# Side-chain swaps in a minibinder against a DUF1828 protein

The target is the DUF1828 domain-containing protein from Flavonifractor sp. An82.

Target sequence: MKRGSLMKSTDMKIVEIAEAQGWGVSIIDGEYEFETYSPAGEDFIFSIPTNDDPSYVVGSIINYADSFDVDEHVELWIGGRGQNGIPSSIRELVEDAEEIKSMLDDLAEAMRKLVHKEW

Starting minibinder sequence: DRARFRYRYEDLENPSPEDLALIQRYIDELIALYREYRAAGSSEELRRVEERGIRIIARLQSAFAAALEAAR

Folding the sequences together gives this model.
């Protein structure tokens, strides 16, 4: 078997899809760490445990994205005592959180397509 | 300078308990106001909440600025 002749593993496809969507992906302490920036330039990070069965990882990404609650995020952001800075308005903070949800929804859709194609 | 949101909490170095208490009070007010924002049933209610939000945010920014000045 030679370089470029073998089909890539599903784990590599997961990483490639996320990176194409603008997510940084690393492995830290047995977890995939997905990182992106909101339009306001705020870090957003979530973690998914690694698994020998990559379909579990894909399912966990979809579940995380589907469960993301904009209201909870806004309240946690405010309650974090302006850890990422103080917005100019409530509307600006909500719009930034809604963009994070949109980015997660796009990722989940891409993962659903991967599930359909591979499994 | 990359962050669009101002006065990051991580920039506070050893703030006084009084400064933290004031900041926390405005944070609590902003959380309560956000819940009003979500519950607003009309454009007029939303406008009033947003106007109050601008004022609370300005006070929070002032409290942060004072804490940053005191902490240097």

All structures are predicted, and each outcome comes from comparing modelled interfaces, with nothing measured.

## Variant 1: G53R/F64M

The starting design is the first reference. In its helix 2, G53 grazes target I90 and F64 rests against target I86. The pair of swaps is predicted to be severely damaging. No reliable complex emerges. Arginine may be too bulky and charged for the space beside target I90, although F64M could also contribute.

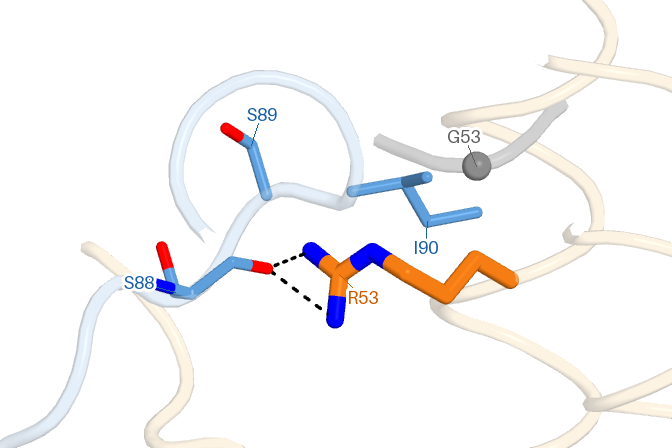
G53R near target S88, S89 and I90, with the old side chain gray, the new one orange and target residues blue. In every panel, a dashed line is a polar contact in that particular model; the text goes by what most predictions agree on, which may be fewer bonds.

## Variant 2: Y34D/E50Q

Binder Y34, in helix 1, hydrogen-bonds to target D71 and lies against V74, E75 and V94. Binder E50, in helix 2, forms a salt bridge with target R91. The calculation strongly disfavors this variant and cannot place it with confidence. Aspartate would face two target acids while glutamine gives up a charge pair, and either could be costly.

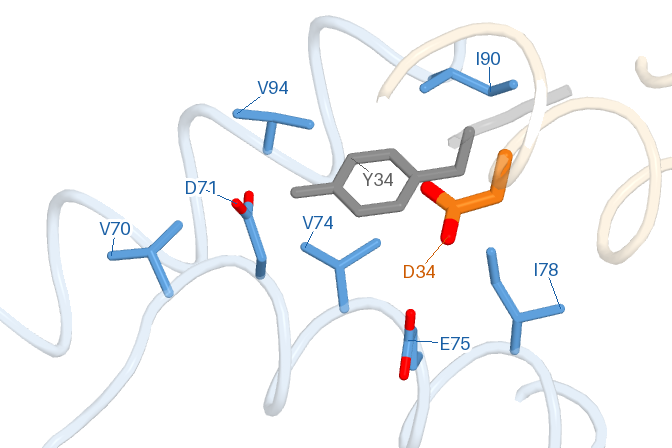
Y34D among target D71, V74, E75 and V94.

## Variant 3: R38Y/F64A

Binder R38, in helix 1, pairs with target D71, and binder F64 touches target I86. These swaps are expected to hurt. The binding mode becomes uncertain, plausibly because a salt bridge and a large nonpolar side chain disappear together.

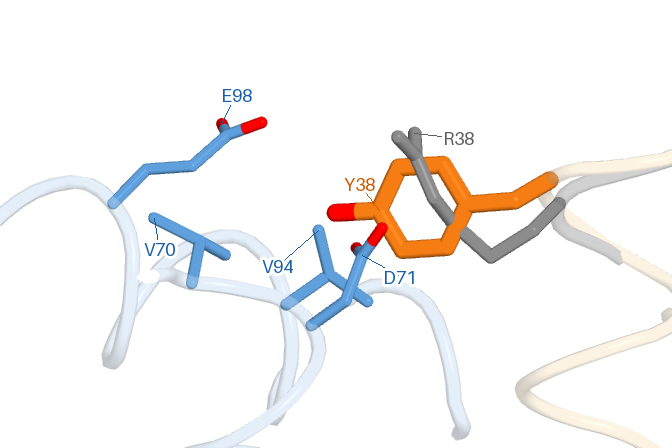
R38Y, with the variant laid onto the earlier pose, near target D71, V94 and E98.

## Variant 4: R4Q/R8S

In the binder's N-terminal loop, R4 leans on target A40, while R8 only brushes target G82, Q83 and G85. The change is predicted to be tolerated, without gain, so the reference stays. In a shifted pose, binder Q4 skims target E42 and binder S8 has no lasting partner. Neither arginine appears essential.

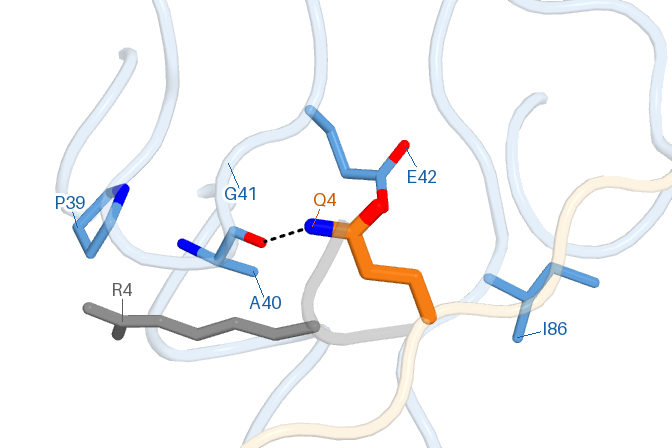
R4Q beside target A40, E42 and I86.

## Variant 5: Y7E/R8E/I57M

Binder loop residue Y7 contacts target I86, and its neighbor R8 lightly meets target G82, Q83 and G85. In helix 2, I57 covers target P87, S88 and S89. The combination is disfavored by the calculation. It yields no dependable pose. Two added glutamates may suit this acidic target poorly, but no swap is tested alone.

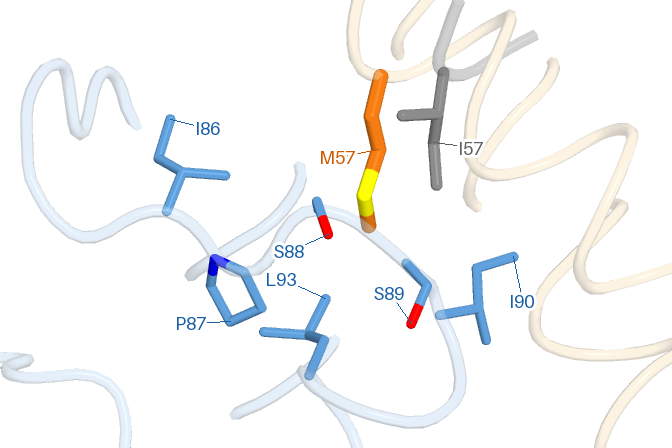
I57M along target I86 to I90 and L93.

## Variant 6: R2P

R2, near the binder's N-terminus, makes only glancing contact with target A40. Proline is expected to neither help nor hurt, and is not kept. It has no persistent target contact, suggesting a peripheral position.

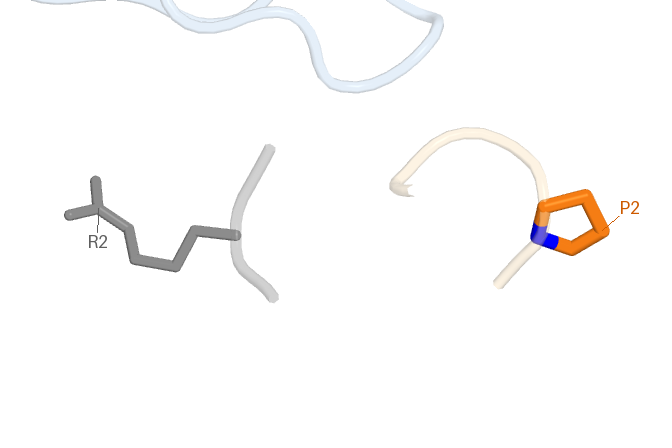
R2P, with the old binder laid onto the new pose and no target residue close enough to draw.

## Variant 7: L60I

L60, in binder helix 2, sits against target I86. The calculation has no preference, leaving the reference unchanged. Binder I60 loses that contact, while binder R38 gains a salt bridge to target E75. The leucine contact may be minor, or the changes may cancel.

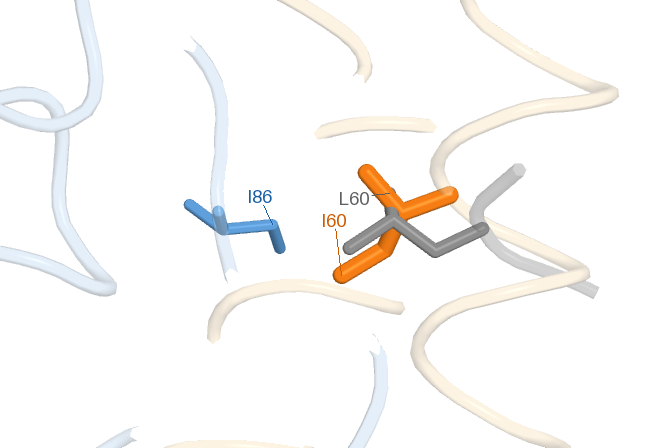
L60I near target I86.

## Variant 8: Y9H/Y34I/I57N

Binder loop residue Y9 touches target R81, binder Y34 hydrogen-bonds to target D71, and binder I57 lies along target P87 to S89. Together the swaps are predicted to be damaging. With no trustworthy pose, the cause is open: isoleucine cannot supply the hydrogen bond, and asparagine offers less nonpolar surface.

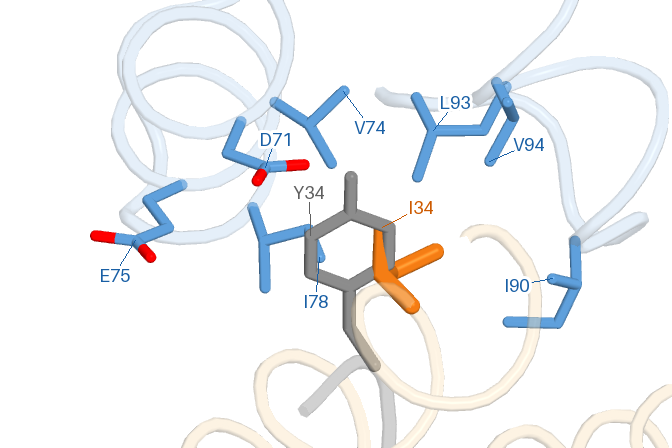
Y34I facing target D71, V74, E75 and I78.

## Variant 9: Y37V

Y37 reaches from binder helix 1 to target I90 and V94. This single swap is expected to hurt. The binder no longer docks convincingly, probably because valine is too short to cover the nonpolar patch that the ring spans.

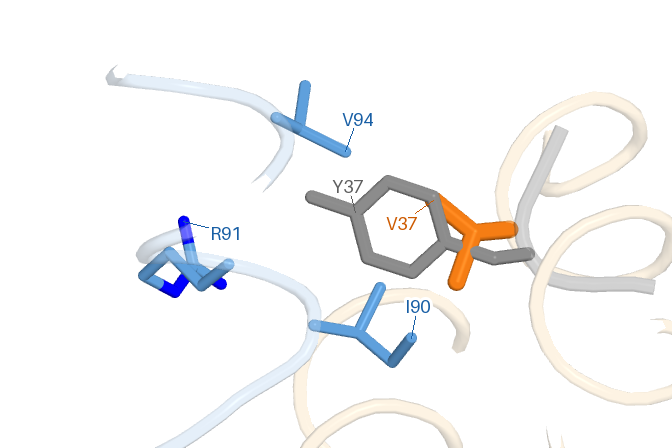
Y37V opposite target I90, R91 and V94.

## Variant 10: R8A/L60M

Binder R8 skims the target loop around Q83, and binder L60 contacts target I86. Both swaps together are predicted to be tolerated, but they bring no advantage and are dropped. The pose moves, leaving A8 and M60 in faint contact with target Q83 and I86, respectively. Binder F5 loses several contacts, perhaps offset by gains such as a salt bridge from binder R38 to target E98.

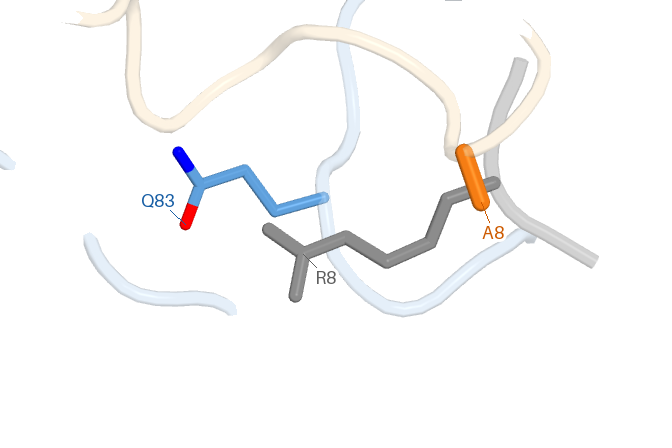
R8A near target Q83, with the old binder laid onto the new pose.

## Variant 11: I31Y

I31, in binder helix 1, rests on target I78. Tyrosine is favored by the calculation, and this variant becomes the reference. The ring lies against target E75 and I78, and the residue hydrogen-bonds to the backbone of target E75 and G79. As the pose adjusts, binder Y7 also bonds to the target I78 backbone. The likely benefit is a side chain that keeps the nonpolar contact and adds polar ones.

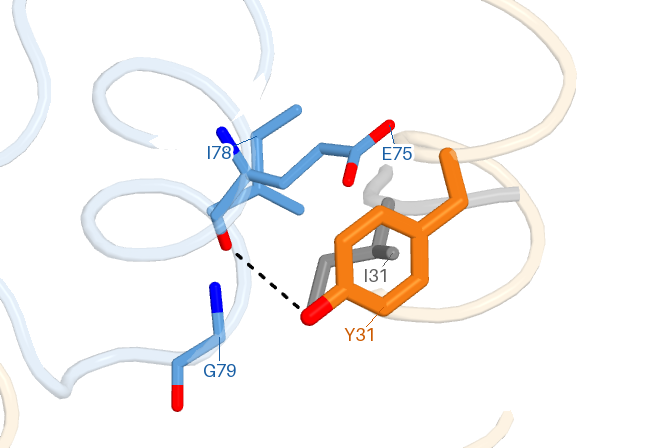
I31Y against target E75, I78 and G79.

## Variant 12: I27V/I57F

In the new reference, I27 of binder helix 1 touches target I78 and G79, while binder I57 touches target I86, S88 and S89. The predicted effect is neutral, and the reference stands. Binder F57 extends to target W77, I90 and L93, but binder V27 retains only target I78. Gains at one site may balance losses elsewhere.

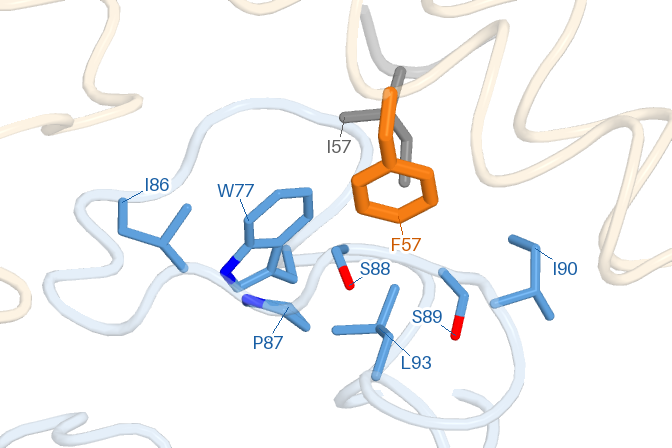
I57F among target W77, S88, S89, I90 and L93.

## Variant 13: Y34H/E50N/I57F

Binder Y34 hydrogen-bonds to target D71, binder E50 pairs with target R91, and binder I57 meets target I86, S88 and S89. This set is predicted to be advantageous and is carried forward.

In a shifted pose, binder H34 keeps the bond to target D71 and reaches target I90. Binder N50 trades the salt bridge for hydrogen bonds to target S89 and the R91 backbone. Binder F57 again reaches target W77, I90 and L93. Since I57F gives no net gain alongside I27V, the benefit may depend on the combination.

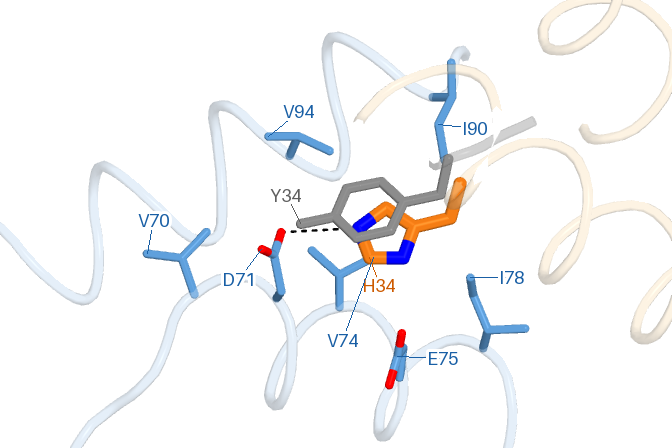
Y34H surrounded by target D71, V74, E75, I78 and I90.

## Variant 14: F57Y/F64Q

Binder F57 nestles among target W77, P87 to I90 and L93, whereas binder F64 now lacks a steady partner. The calculation disfavors the pair. The pose changes, and binder Y57 hydrogen-bonds to the target P87 backbone while leaving W77, I90 and L93. Binder Q64 merely grazes target Q83. The added hydroxyl probably fits the hydrophobic site poorly.

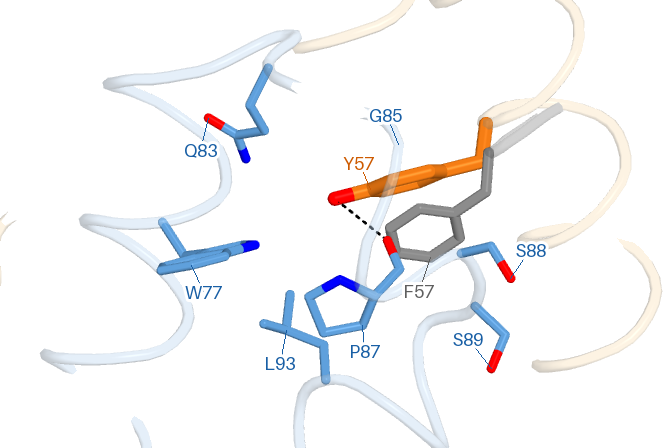
F57Y near target W77, G85, P87 and S88.

## Variant 15: D1S/R47D

Neither D1, at the binder's N-terminus, nor R47, in helix 2, contacts the target consistently. Swapping them is expected to help, and both changes enter the reference. Binder D47 forms a salt bridge with target R91, while binder S1 stays free. The charge reversal is the likelier cause, turning possible repulsion into attraction, though it is not isolated.

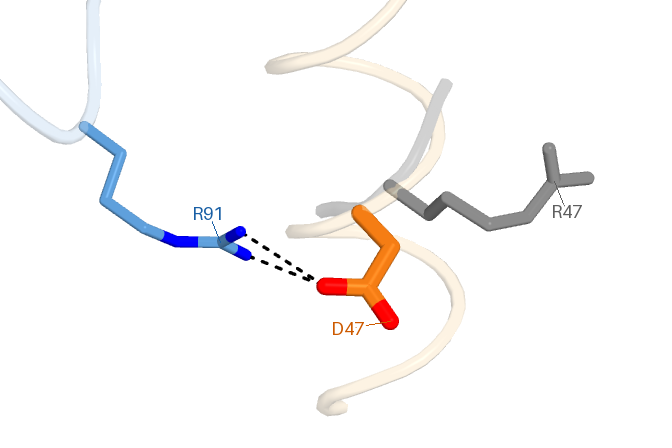
R47D beside target R91.

## Variant 16: I27M/F57E

Binder I27 now only brushes target I78, and binder F57 occupies the site lined by target W77, I90 and L93. The variant is expected to hurt badly. Binder M27 meets target G79, but binder E57 keeps just marginal contact with target I86, P87 and S88. Losing the ring for a carboxylate, which is costly to bury, probably dominates.

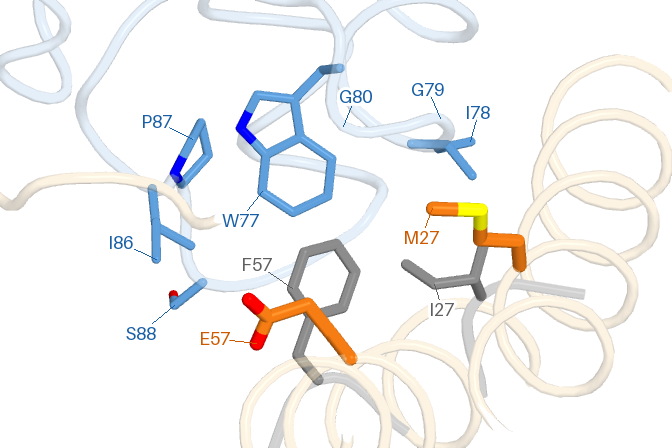
F57E and I27M with target W77 to G80 and I86 to S88.

## Variant 17: I23V/L33E

In binder helix 1, I23 has no regular target contact and L33 lies against target I90. These swaps are strongly disfavored by the calculation. Binder V23 remains uninvolved and E33 still touches target I90, so the contacts alone do not explain the drop. A charge against isoleucine may be unfavorable, or the binder's own helix packing may suffer.

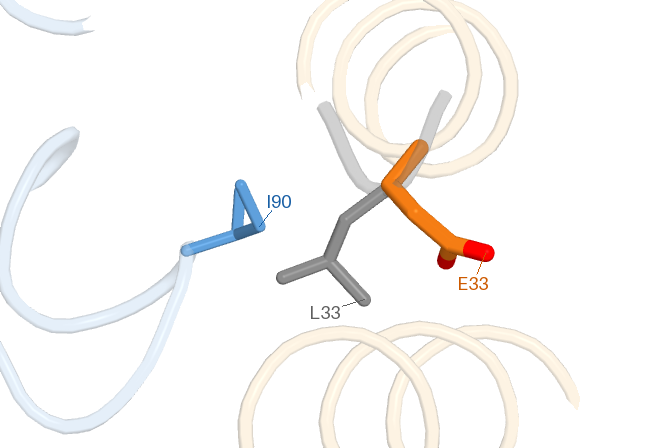
L33E next to target I90.

## Variant 18: Y9M/A32V

In the current reference, neither binder Y9 in the loop nor A32 in helix 1 holds a target contact. The calculation favors this variant, which becomes the reference. Binder M9 settles against target G80 with a backbone-to-backbone hydrogen bond, while binder V32 stays off the interface. Binder I27 and L60 gain contacts with target G79 and W77, respectively. Methionine may let the loop lie closer, although an indirect effect of A32V is possible.

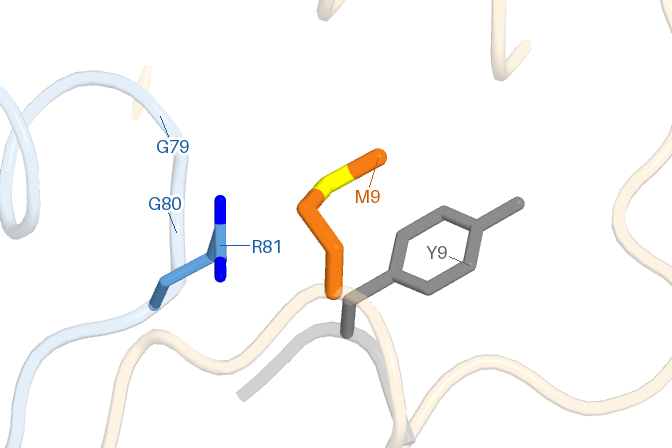
Y9M alongside target G79, G80 and R81.

## Variant 19: Y7L

Binder loop residue Y7 lies across target W77 to G80 and hydrogen-bonds to the I78 backbone. Leucine is predicted to be damaging and is not adopted. It scarcely reaches target I86, and the hydrogen bonds from binder R8 and M9 to target G82 and G80 vanish. Tyrosine thus appears to position the neighboring loop residues.

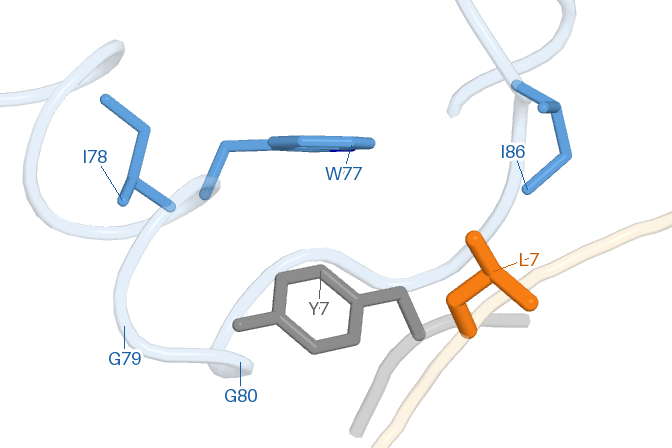
Y7L near target W77 to G80 and I86.

## Final design

The overall best is variant 18, carrying D1S/Y9M/I31Y/A32V/Y34H/R47D/E50N/I57F. The calculation strongly favors it over the start and models its interface with confidence.

Final sequence: SRARFRYRMEDLENPSPEDLALIQRYIDELYVLHREYRAAGSSEELDRVNERGIRIFARLQSAFAAALEAAR

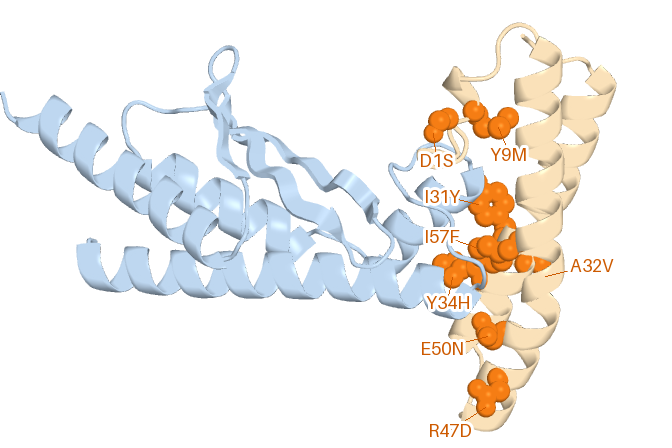
The final complex, with the target pale blue, the binder pale orange and side chains that differ from the start as orange spheres.

## What the predictions favor

The predictions favor nonpolar coverage of target W77, I78, I90, L93 and V94. Binder Y7, Y31 and Y37 have the clearest support, as each beats an aliphatic residue in a single swap. Phenylalanine suits binder position 57, with I27, L30, L33 and L60 completing the hydrophobic face.

Around this face, the preferred design matches polar groups. Binder H34 and R38 engage target D71 and E75, binder D47 pairs with target R91, and binder N50 hydrogen-bonds to target S89 and the R91 backbone. Binder R8 and M9 bond to the backbone of the target's glycine-rich loop. Binder positions 2, 4, 8 and 60 tolerate the conservative or uncharged swaps tried in the starting design.

The predictions argue against shrinking binder Y7 or Y37. Less certainly, because the evidence comes from combined swaps, they also argue against acids at binder positions 33, 34 and 57, a hydroxyl on the ring at 57, arginine at 53 and loss of the positive charge at 38.